# Substitutions in a minibinder against a Prevotella DUF5675 protein

The target is a DUF5675 domain-containing protein from Prevotella.

Target sequence: MTITIQRTFIKGEITEGHVTIDGQRICDTLENSFSCLAAGSYAVELVKCKQYARKMILVKTFAPRCADCPRMRFVFGNTRMPQPCPQLKPGNGIHNRHDGSIVVGTRSSLGCIIHPRNAFAALYDRIRKNVERGRVVTLEIKETLIEKKWTI

Starting minibinder: GIPIDFSKLSPEVRRSLRRYARLRRRYGRVPAAASRRLAKAIAEANGLKSQRAAIILYRRMLRELQ

Backbone model:
């Protein structure tokens, strides 16, 4: 399964985009323009973190699987972890986050998101179903449209 | 787009950019404070008035160095 984030707009700290799966638009995204992940491909894993009552959607930046991660101890239980894996997470607006996390929801205006829990649940359920079928889940982040729109 | 030209950057900015390109390749991202400083330096060196242009060029330069 491939989750695609297409970044479509930048204004200051705000980078806007949207999520597609199999050509279907799932939700909108917000990222911090200065701390966001590099465009490219990432492994995705559903991981129960100490800080949450549930599994979260982790974008893997150290190893494809937490079991193989040299920082696994820091991901699963260490509140002092200096560089946690970014997440696809619910939220309503811009977060000045240094972890590169991606806020999901429905865009209502520039830098504002509504219905974040609905978007997260829809995305989580799609990922969970594919993981249960033994499928690899990959996140592809694209920003070529932003680069092509730029002219002097 | 704006052409990539590393020679417009000071030696110190180029060294910093290479260091953070390695960090980004390994960890997928750069600390926000470093990104802001580098984007500003790139804007100044290229005469860019648009923060959007500076962020785009900065991201392109990082990708070129990875």
């Amino acid at each position: 399964m491939t989750i695609t984030i297409q970044r479509t707009f930048i204004k200051g700290e705000i980078t806007e985009g949207h999520v597609t799966i199999d050509g279907q638009r799932i939700c909108d995204t917000l990222e911090n323009s200065f701390s966001c992940l590099a465009a490219g491909s990432y492994a995705v894993e559903l991981v129960k973190c100490k800080q949450y009552a549930r599994k979260m959607i982790l974008v893997k930046t150290f190893a494809p699987r937490c079991a193989d991660c040299p920082r696994m101890r820091f991901v699963f239980g260490n509140t002092r972890m200096p560089q946690p894996c970014p997440q696809l997470k619910p939220g309503n607006g811009i977060h000045n986050r240094h972890d590169g996390s991606i806020v999901v929801g429905t865009r209502s205006s520039l830098g504002c998101i509504i219905h974040p829990r609905n978007a997260f649940a829809a995305l989580y359920d799609r990922i969970r179903k594919n993981v249960e079928r033994g499928r690899v889940v990959t996140l592809e982040i694209k920003e070529t449209l932003i680069e092509k729109k730029w002219t002097i | 787009g704006i052409p990539i030209d590393f020679s417009k950057l000071s030696p110190e900015v180029r060294r910093s950019l290479r260091r953070y390109a390695r960090l980004r390749r390994r960890y997928g991202r750069v600390p926000a404070a470093a990104s802001r400083r580098l984007a500003k330096a790139i804007a100044e060196a290229n005469g860019l008035k648009s923060q959007r242009a500076a962020i785009i060029l900065y991201r392109r330069m990082l990708r070129e160095l990875q």

All structures and changes in binding described here are computed predictions, not measurements.

## 1. S35E

With S35E, predicted affinity is far lower than for the starting design. The binder's Ser35, in helix 2, rests against target Phe34 and hydrogen-bonds to its backbone. With glutamate there, the binder cannot be placed reliably. A longer, charged side chain probably fits poorly so close to the target backbone.

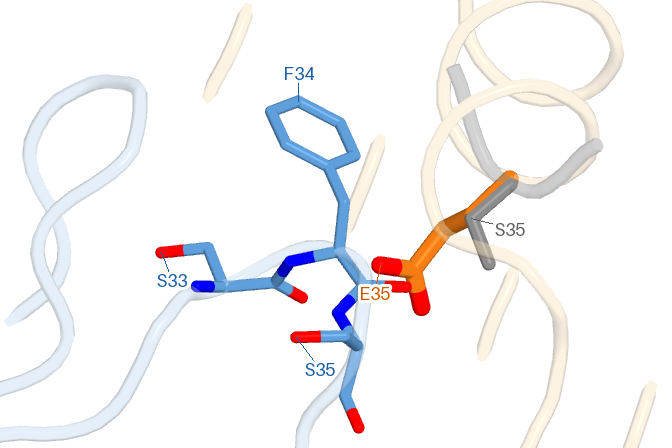
S35E overlaid on the earlier pose, with the old side chain in gray, the new one in orange, and target Ser33, Phe34 and Ser35 in blue. The close-ups each come from a single predicted structure, whose polar contacts are dashed; the text goes by what most predictions agree on, which may be fewer bonds.

## 2. R24K/R63H

R24K/R63H scores below the starting design, which remains the working design. Binder Arg24, in helix 1, touches target Ala38, while Arg63, in helix 3, forms salt bridges with target Glu143 and Glu147. The candidate has no dependable binding geometry. Histidine, shorter and mostly neutral, would probably pair poorly with those glutamates, but the two substitutions are not tested separately.

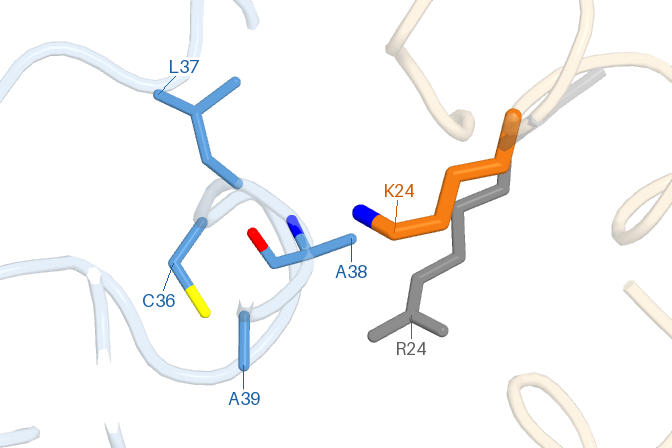
R24K overlaid on the earlier pose, beside target Cys36, Leu37, Ala38 and Ala39.

## 3. R52D/R60A

R52D/R60A, both in helix 3, is expected to enhance affinity, and the candidate becomes the working design. Binder Arg52 lies against target Phe9 and Ile10 and hydrogen-bonds to the Ile10 backbone. Asp52 instead forms a salt bridge with target Lys11 and a hydrogen bond to the backbone of target Gly12.

Binder Ala60 gives up the arginine's contact with target Glu147, and binder Arg63 loses its bridge to target Glu143. Placing a negative charge beside the target's lysine is a plausible source of the gain, although neither substitution can be credited alone.

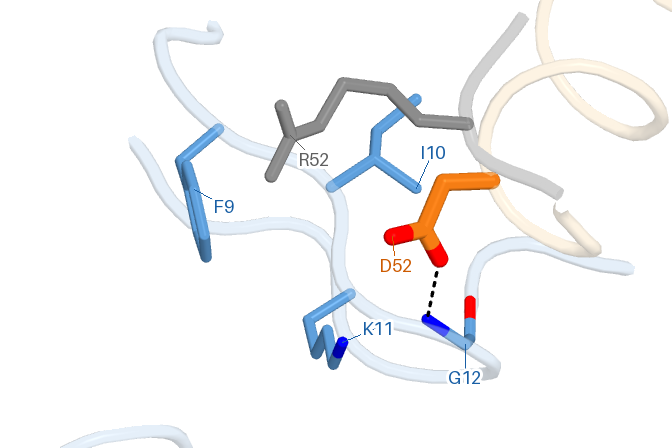
R52D with target Phe9, Ile10, Lys11 and Gly12.

## 4. R29L/D52V

Predicted affinity is lower with R29L/D52V, so the working design stands. Arg29, in the binder loop before helix 2, contacts target Ser35 and Asp99 and hydrogen-bonds to target Gln83 and the Asp99 backbone. Leucine only touches target His98. In helix 3, Val52 trades the aspartate's salt bridge and hydrogen bond for contact with target Ile10.

The binder also moves, losing the backbone hydrogen bond between its Gly28 and target Ala38. Both substitutions remove polar interactions, and either could account for the decline.

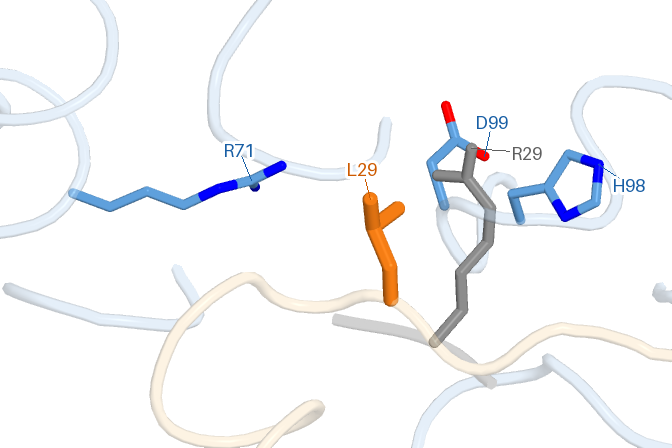
R29L near target Arg71, His98 and Asp99, with the old binder overlaid on the new pose.

## 5. A32Q

A32Q leaves predicted affinity about unchanged and is not kept. Binder Ala32, in helix 2, touches target Phe34, whereas glutamine hydrogen-bonds to target Asn32 and His98. Binder Arg63 also regains its bridge to target Glu143. The new bonds may only repay the cost of taking polar groups out of water and giving up a nonpolar contact.

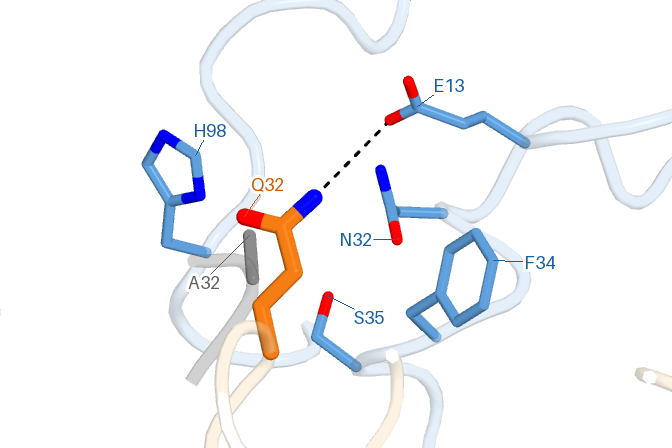
A32Q with target Glu13, Asn32, Phe34, Ser35 and His98.

## 6. R37G

The R37G candidate scores far below the working design. Binder Arg37 has no consistent contact with the target, yet the glycine variant yields no trustworthy complex, so contacts do not explain the result. Glycine favors flexible backbones and may destabilize helix 2, which presents the binder's Ser35 and Arg36 to the target.

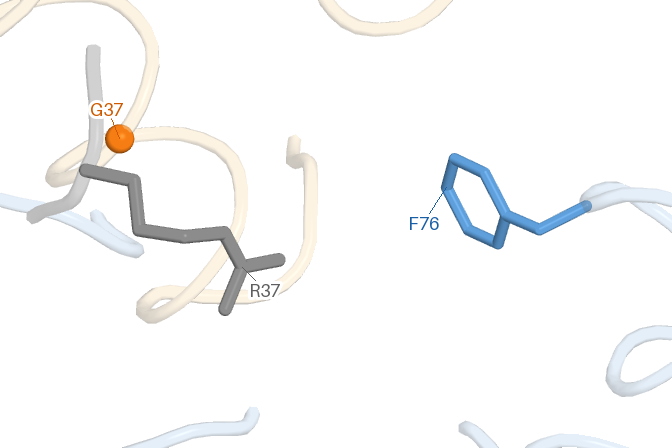
R37G with target Phe76.

## 7. A39K/I55V

A39K/I55V is expected to reduce affinity sharply. Binder Ala39, in helix 2, grazes target Phe34, and Ile55, in helix 3, nestles among target Ile10, Gly12, Ser33 and Phe34. How the candidate would sit on the target is uncertain. Lysine may crowd the aromatic ring with a charged group, valine may leave a gap where isoleucine fits, or both may contribute.

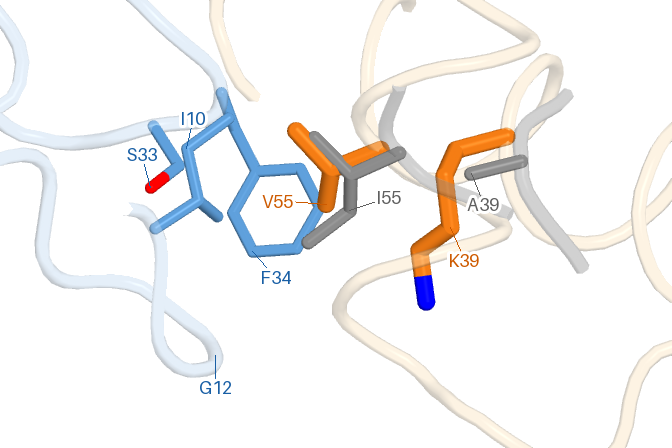
A39K/I55V with target Ile10, Gly12, Ser33 and Phe34.

## 8. R29M/S35W

For R29M/S35W, predicted affinity is much lower. In the binder loop, Met29 touches target Met81, Pro84, His98 and Asp99 but makes none of the arginine's hydrogen bonds. In helix 2, Trp35 still meets target Phe34 but lacks the serine's bond to its backbone.

Binder Gly28 also loses its bond to target Ala38, and binder Asp52 its bridge to target Lys11. Taken with candidates 1 and 4, this suggests that the hydrogen bonds of binder positions 29 and 35 are hard to replace.

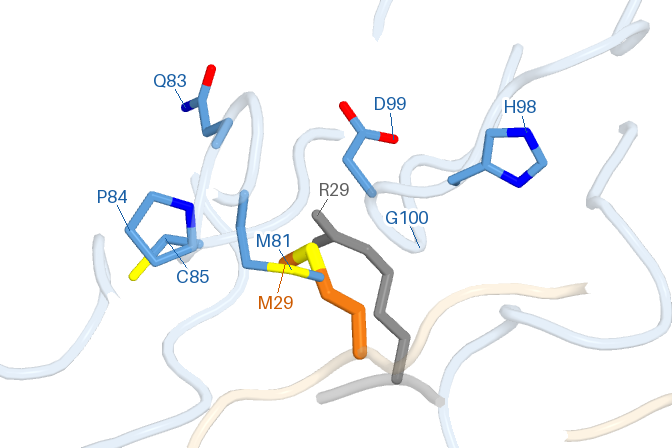
R29M near target Met81, Gln83, Pro84, His98 and Asp99, with the old binder overlaid on the new pose.

## 9. R63L

R63L scores far below the working design. Binder Arg63, near the end of helix 3, forms a salt bridge with target Glu147, while leucine finds no lasting partner. Along the same helix, Ala53 loses target Trp150, Ile56 loses target Ile146, and Arg59 loses its bond to the backbone of target Ser33. The charge pair may help seat the whole helix, a reading consistent with candidate 2.

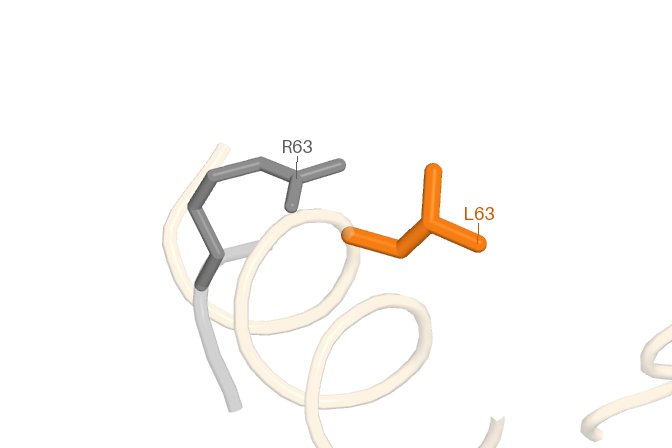
R63L with the old binder overlaid on the new pose and no target residue near enough to draw.

## 10. D52F

A large reduction in affinity is expected from D52F. Binder Phe52 abandons the aspartate's interactions with target Lys11 and Gly12 and lies against target Trp150. The binder settles differently, and its Ile55 parts from target Gly12 and Ser33. As with the valine in candidate 4, a nonpolar side chain seems unable to hold helix 3 at this polar turn of the target.

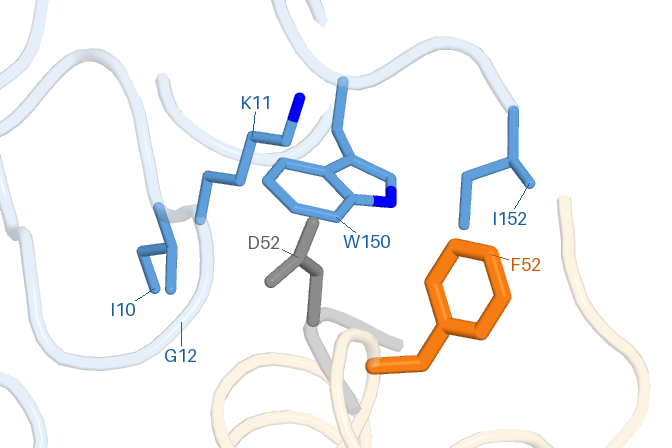
D52F with target Ile10, Lys11, Gly12, Trp150 and Ile152.

## 11. P31W

P31W gives a far lower predicted affinity. Binder Pro31, in the loop leading into helix 2, only brushes target Phe34, and the candidate has no reliable bound structure from which to read a cause. Proline may fix the shape of the loop, or tryptophan may be too large for the space.

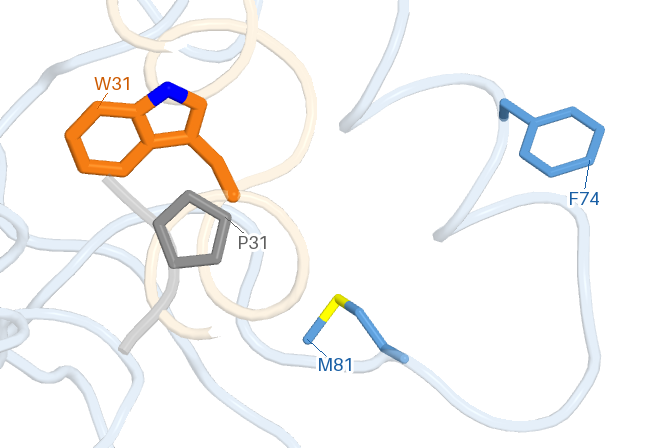
P31W with target Phe74 and Met81.

## 12. A53K

A53K scores above the working design and is carried forward with R52D/R60A. Both alanine and lysine at this helix 3 position contact target Trp150, but lysine's long chain could cover more of the ring, and its charge may favor the aromatic face.

Elsewhere, binder Ile2, Pro3 and Arg29 gain contacts with target Glu147, Trp150 and Pro86, respectively. Binder Asp52 loses its bridge to target Lys11 in this model, so that pairing alone does not decide the outcome.

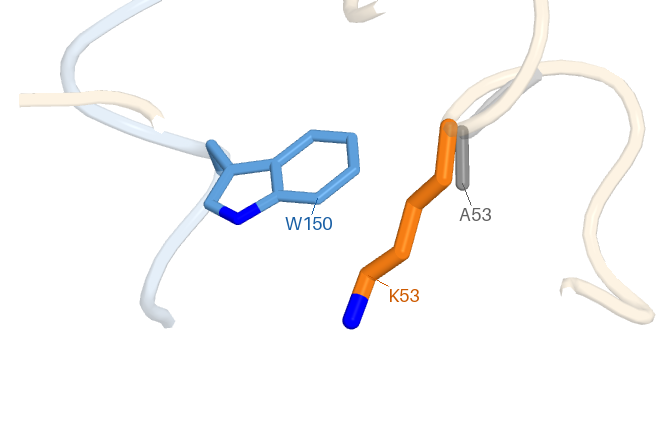
A53K with target Trp150.

## 13. L57F

Predicted affinity is much lower with L57F. Binder Leu57, in helix 3, lies against target Trp150, whereas phenylalanine meets target Ile152. Binder Ile2 and Pro3 also lose Trp150. The larger, rigid ring probably disrupts the nonpolar cluster around the tryptophan, and new contacts elsewhere do not compensate.

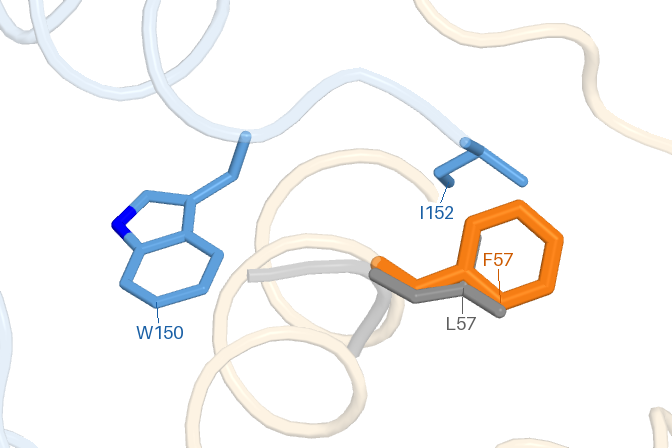
L57F with target Trp150 and Ile152.

## 14. I2K/P3I

I2K/P3I is expected to reduce affinity greatly. In the binder's N-terminal loop, Ile2 touches target Glu147 and Trp150, and Pro3 also touches Trp150. Lys2 holds no persistent contact, despite its potential to pair with glutamate, and Ile3 merely skims target Thr151. Binder Leu57 loses Trp150 too, again pointing to the value of this cluster, though the share of each substitution is unknown.

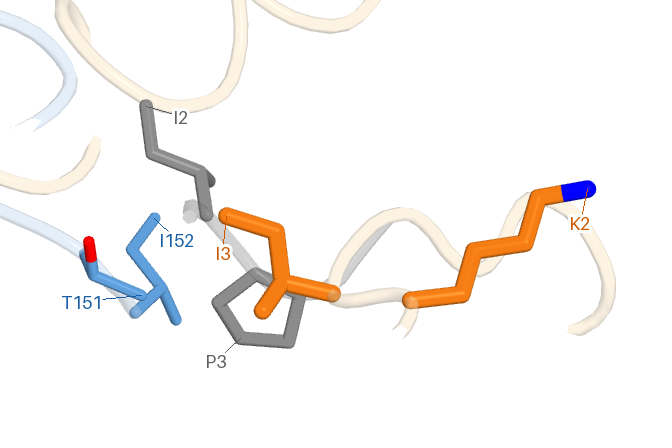
I2K/P3I near target Thr151 and Ile152, with the old binder overlaid on the new pose.

## 15. I2Y/S16Y

The I2Y/S16Y candidate scores far below the working design. Binder Tyr2 contacts target Ile152 in place of Glu147 and Trp150, and binder Pro3 also leaves Trp150. In helix 1, Tyr16 reaches target Phe76, where serine has no regular partner. The added aromatic contact may be outweighed by the losses around the tryptophan, but S16Y could carry a cost of its own.

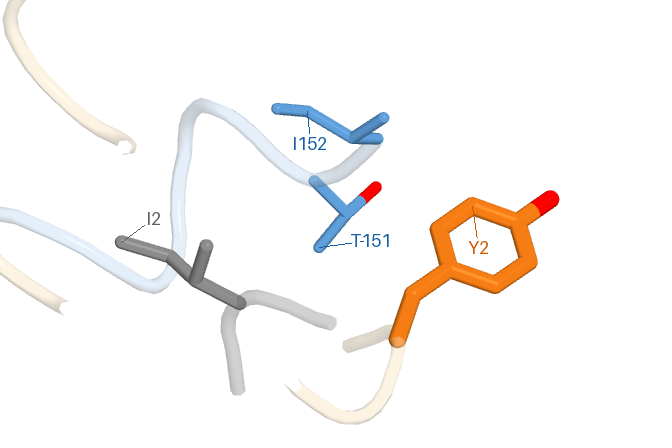
I2Y near target Thr151 and Ile152, with the old binder overlaid on the new pose.

## 16. A39V

With A39V, predicted affinity is higher, and the substitution is kept. Binder Ala39, in helix 2, scarcely reaches target Phe34, while valine sits against it. Binder Ala32 also gains contact with that residue and binder Leu23 with target Phe76, although binder Arg29 loses its links to target Pro84 and Pro86. Valine's two extra carbons probably fill a small nonpolar gap, without the length and charge of the lysine in candidate 7.

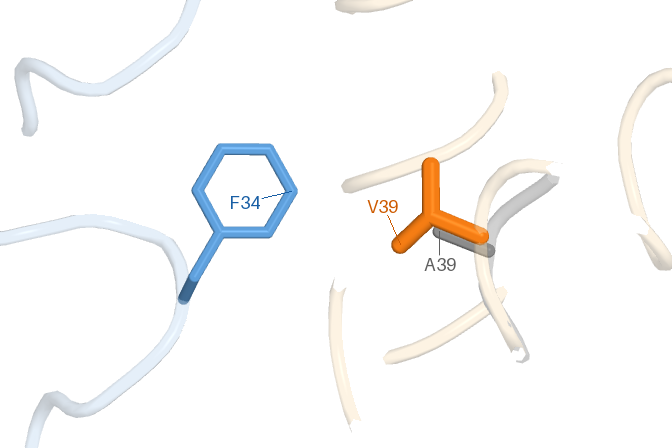
A39V with target Phe34.

## The final design

The best design carries A39V/R52D/A53K/R60A. Its predicted affinity is far higher than that of the starting design, and its interface is modelled with confidence.

Final sequence: GIPIDFSKLSPEVRRSLRRYARLRRRYGRVPAAASRRLVKAIAEANGLKSQDKAIILYRAMLRELQ

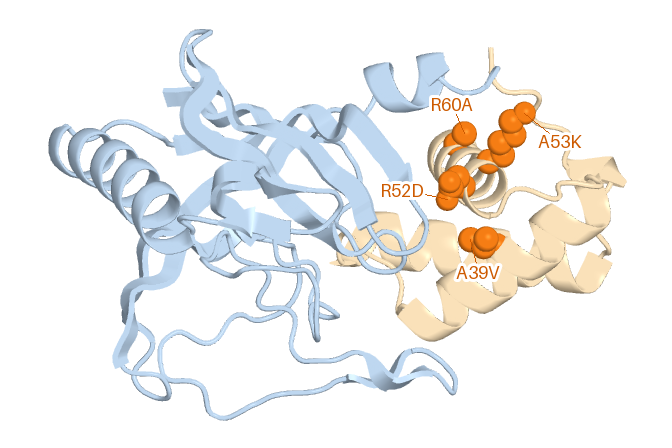
The final complex, with the target in pale blue, the binder in pale orange, and side chains that differ from the start as orange spheres.

## What this target wants from a binder

The predictions favor closely fitted side chains around two aromatic residues of the target. Phe34 is enclosed by the binder's Ala32, Ser35, Arg36, Val39 and Ile55, with a small hydrogen-bonding residue preferred at 35 and a compact nonpolar one at 39. Target Trp150 gathers the binder's Ile2, Pro3, Leu48, Lys53, Ile56 and Leu57. Aliphatic side chains suit this cluster, and lysine is favored over alanine at 53.

Polar contacts complete the modelled interface. Binder Asp52 bonds to the backbone of target Gly12 and, in the final model, again pairs with target Lys11. Binder Arg36 and Arg59 pair with target Glu13 and Glu143, while binder Gly28 and Arg29 hydrogen-bond to the target backbone. Of these four, only Arg29 is varied, and never alone. Arginine is also favored at binder position 63, although its salt bridges are absent from the final model.

The predictions argue against nonpolar replacements at binder positions 52 and 63, and probably 29, against large side chains at 35, and against glycine at 37. They also disfavor aromatic bulk at the positions tried, since every candidate that introduces phenylalanine, tyrosine or tryptophan scores far below its working design, even when it gains new contacts.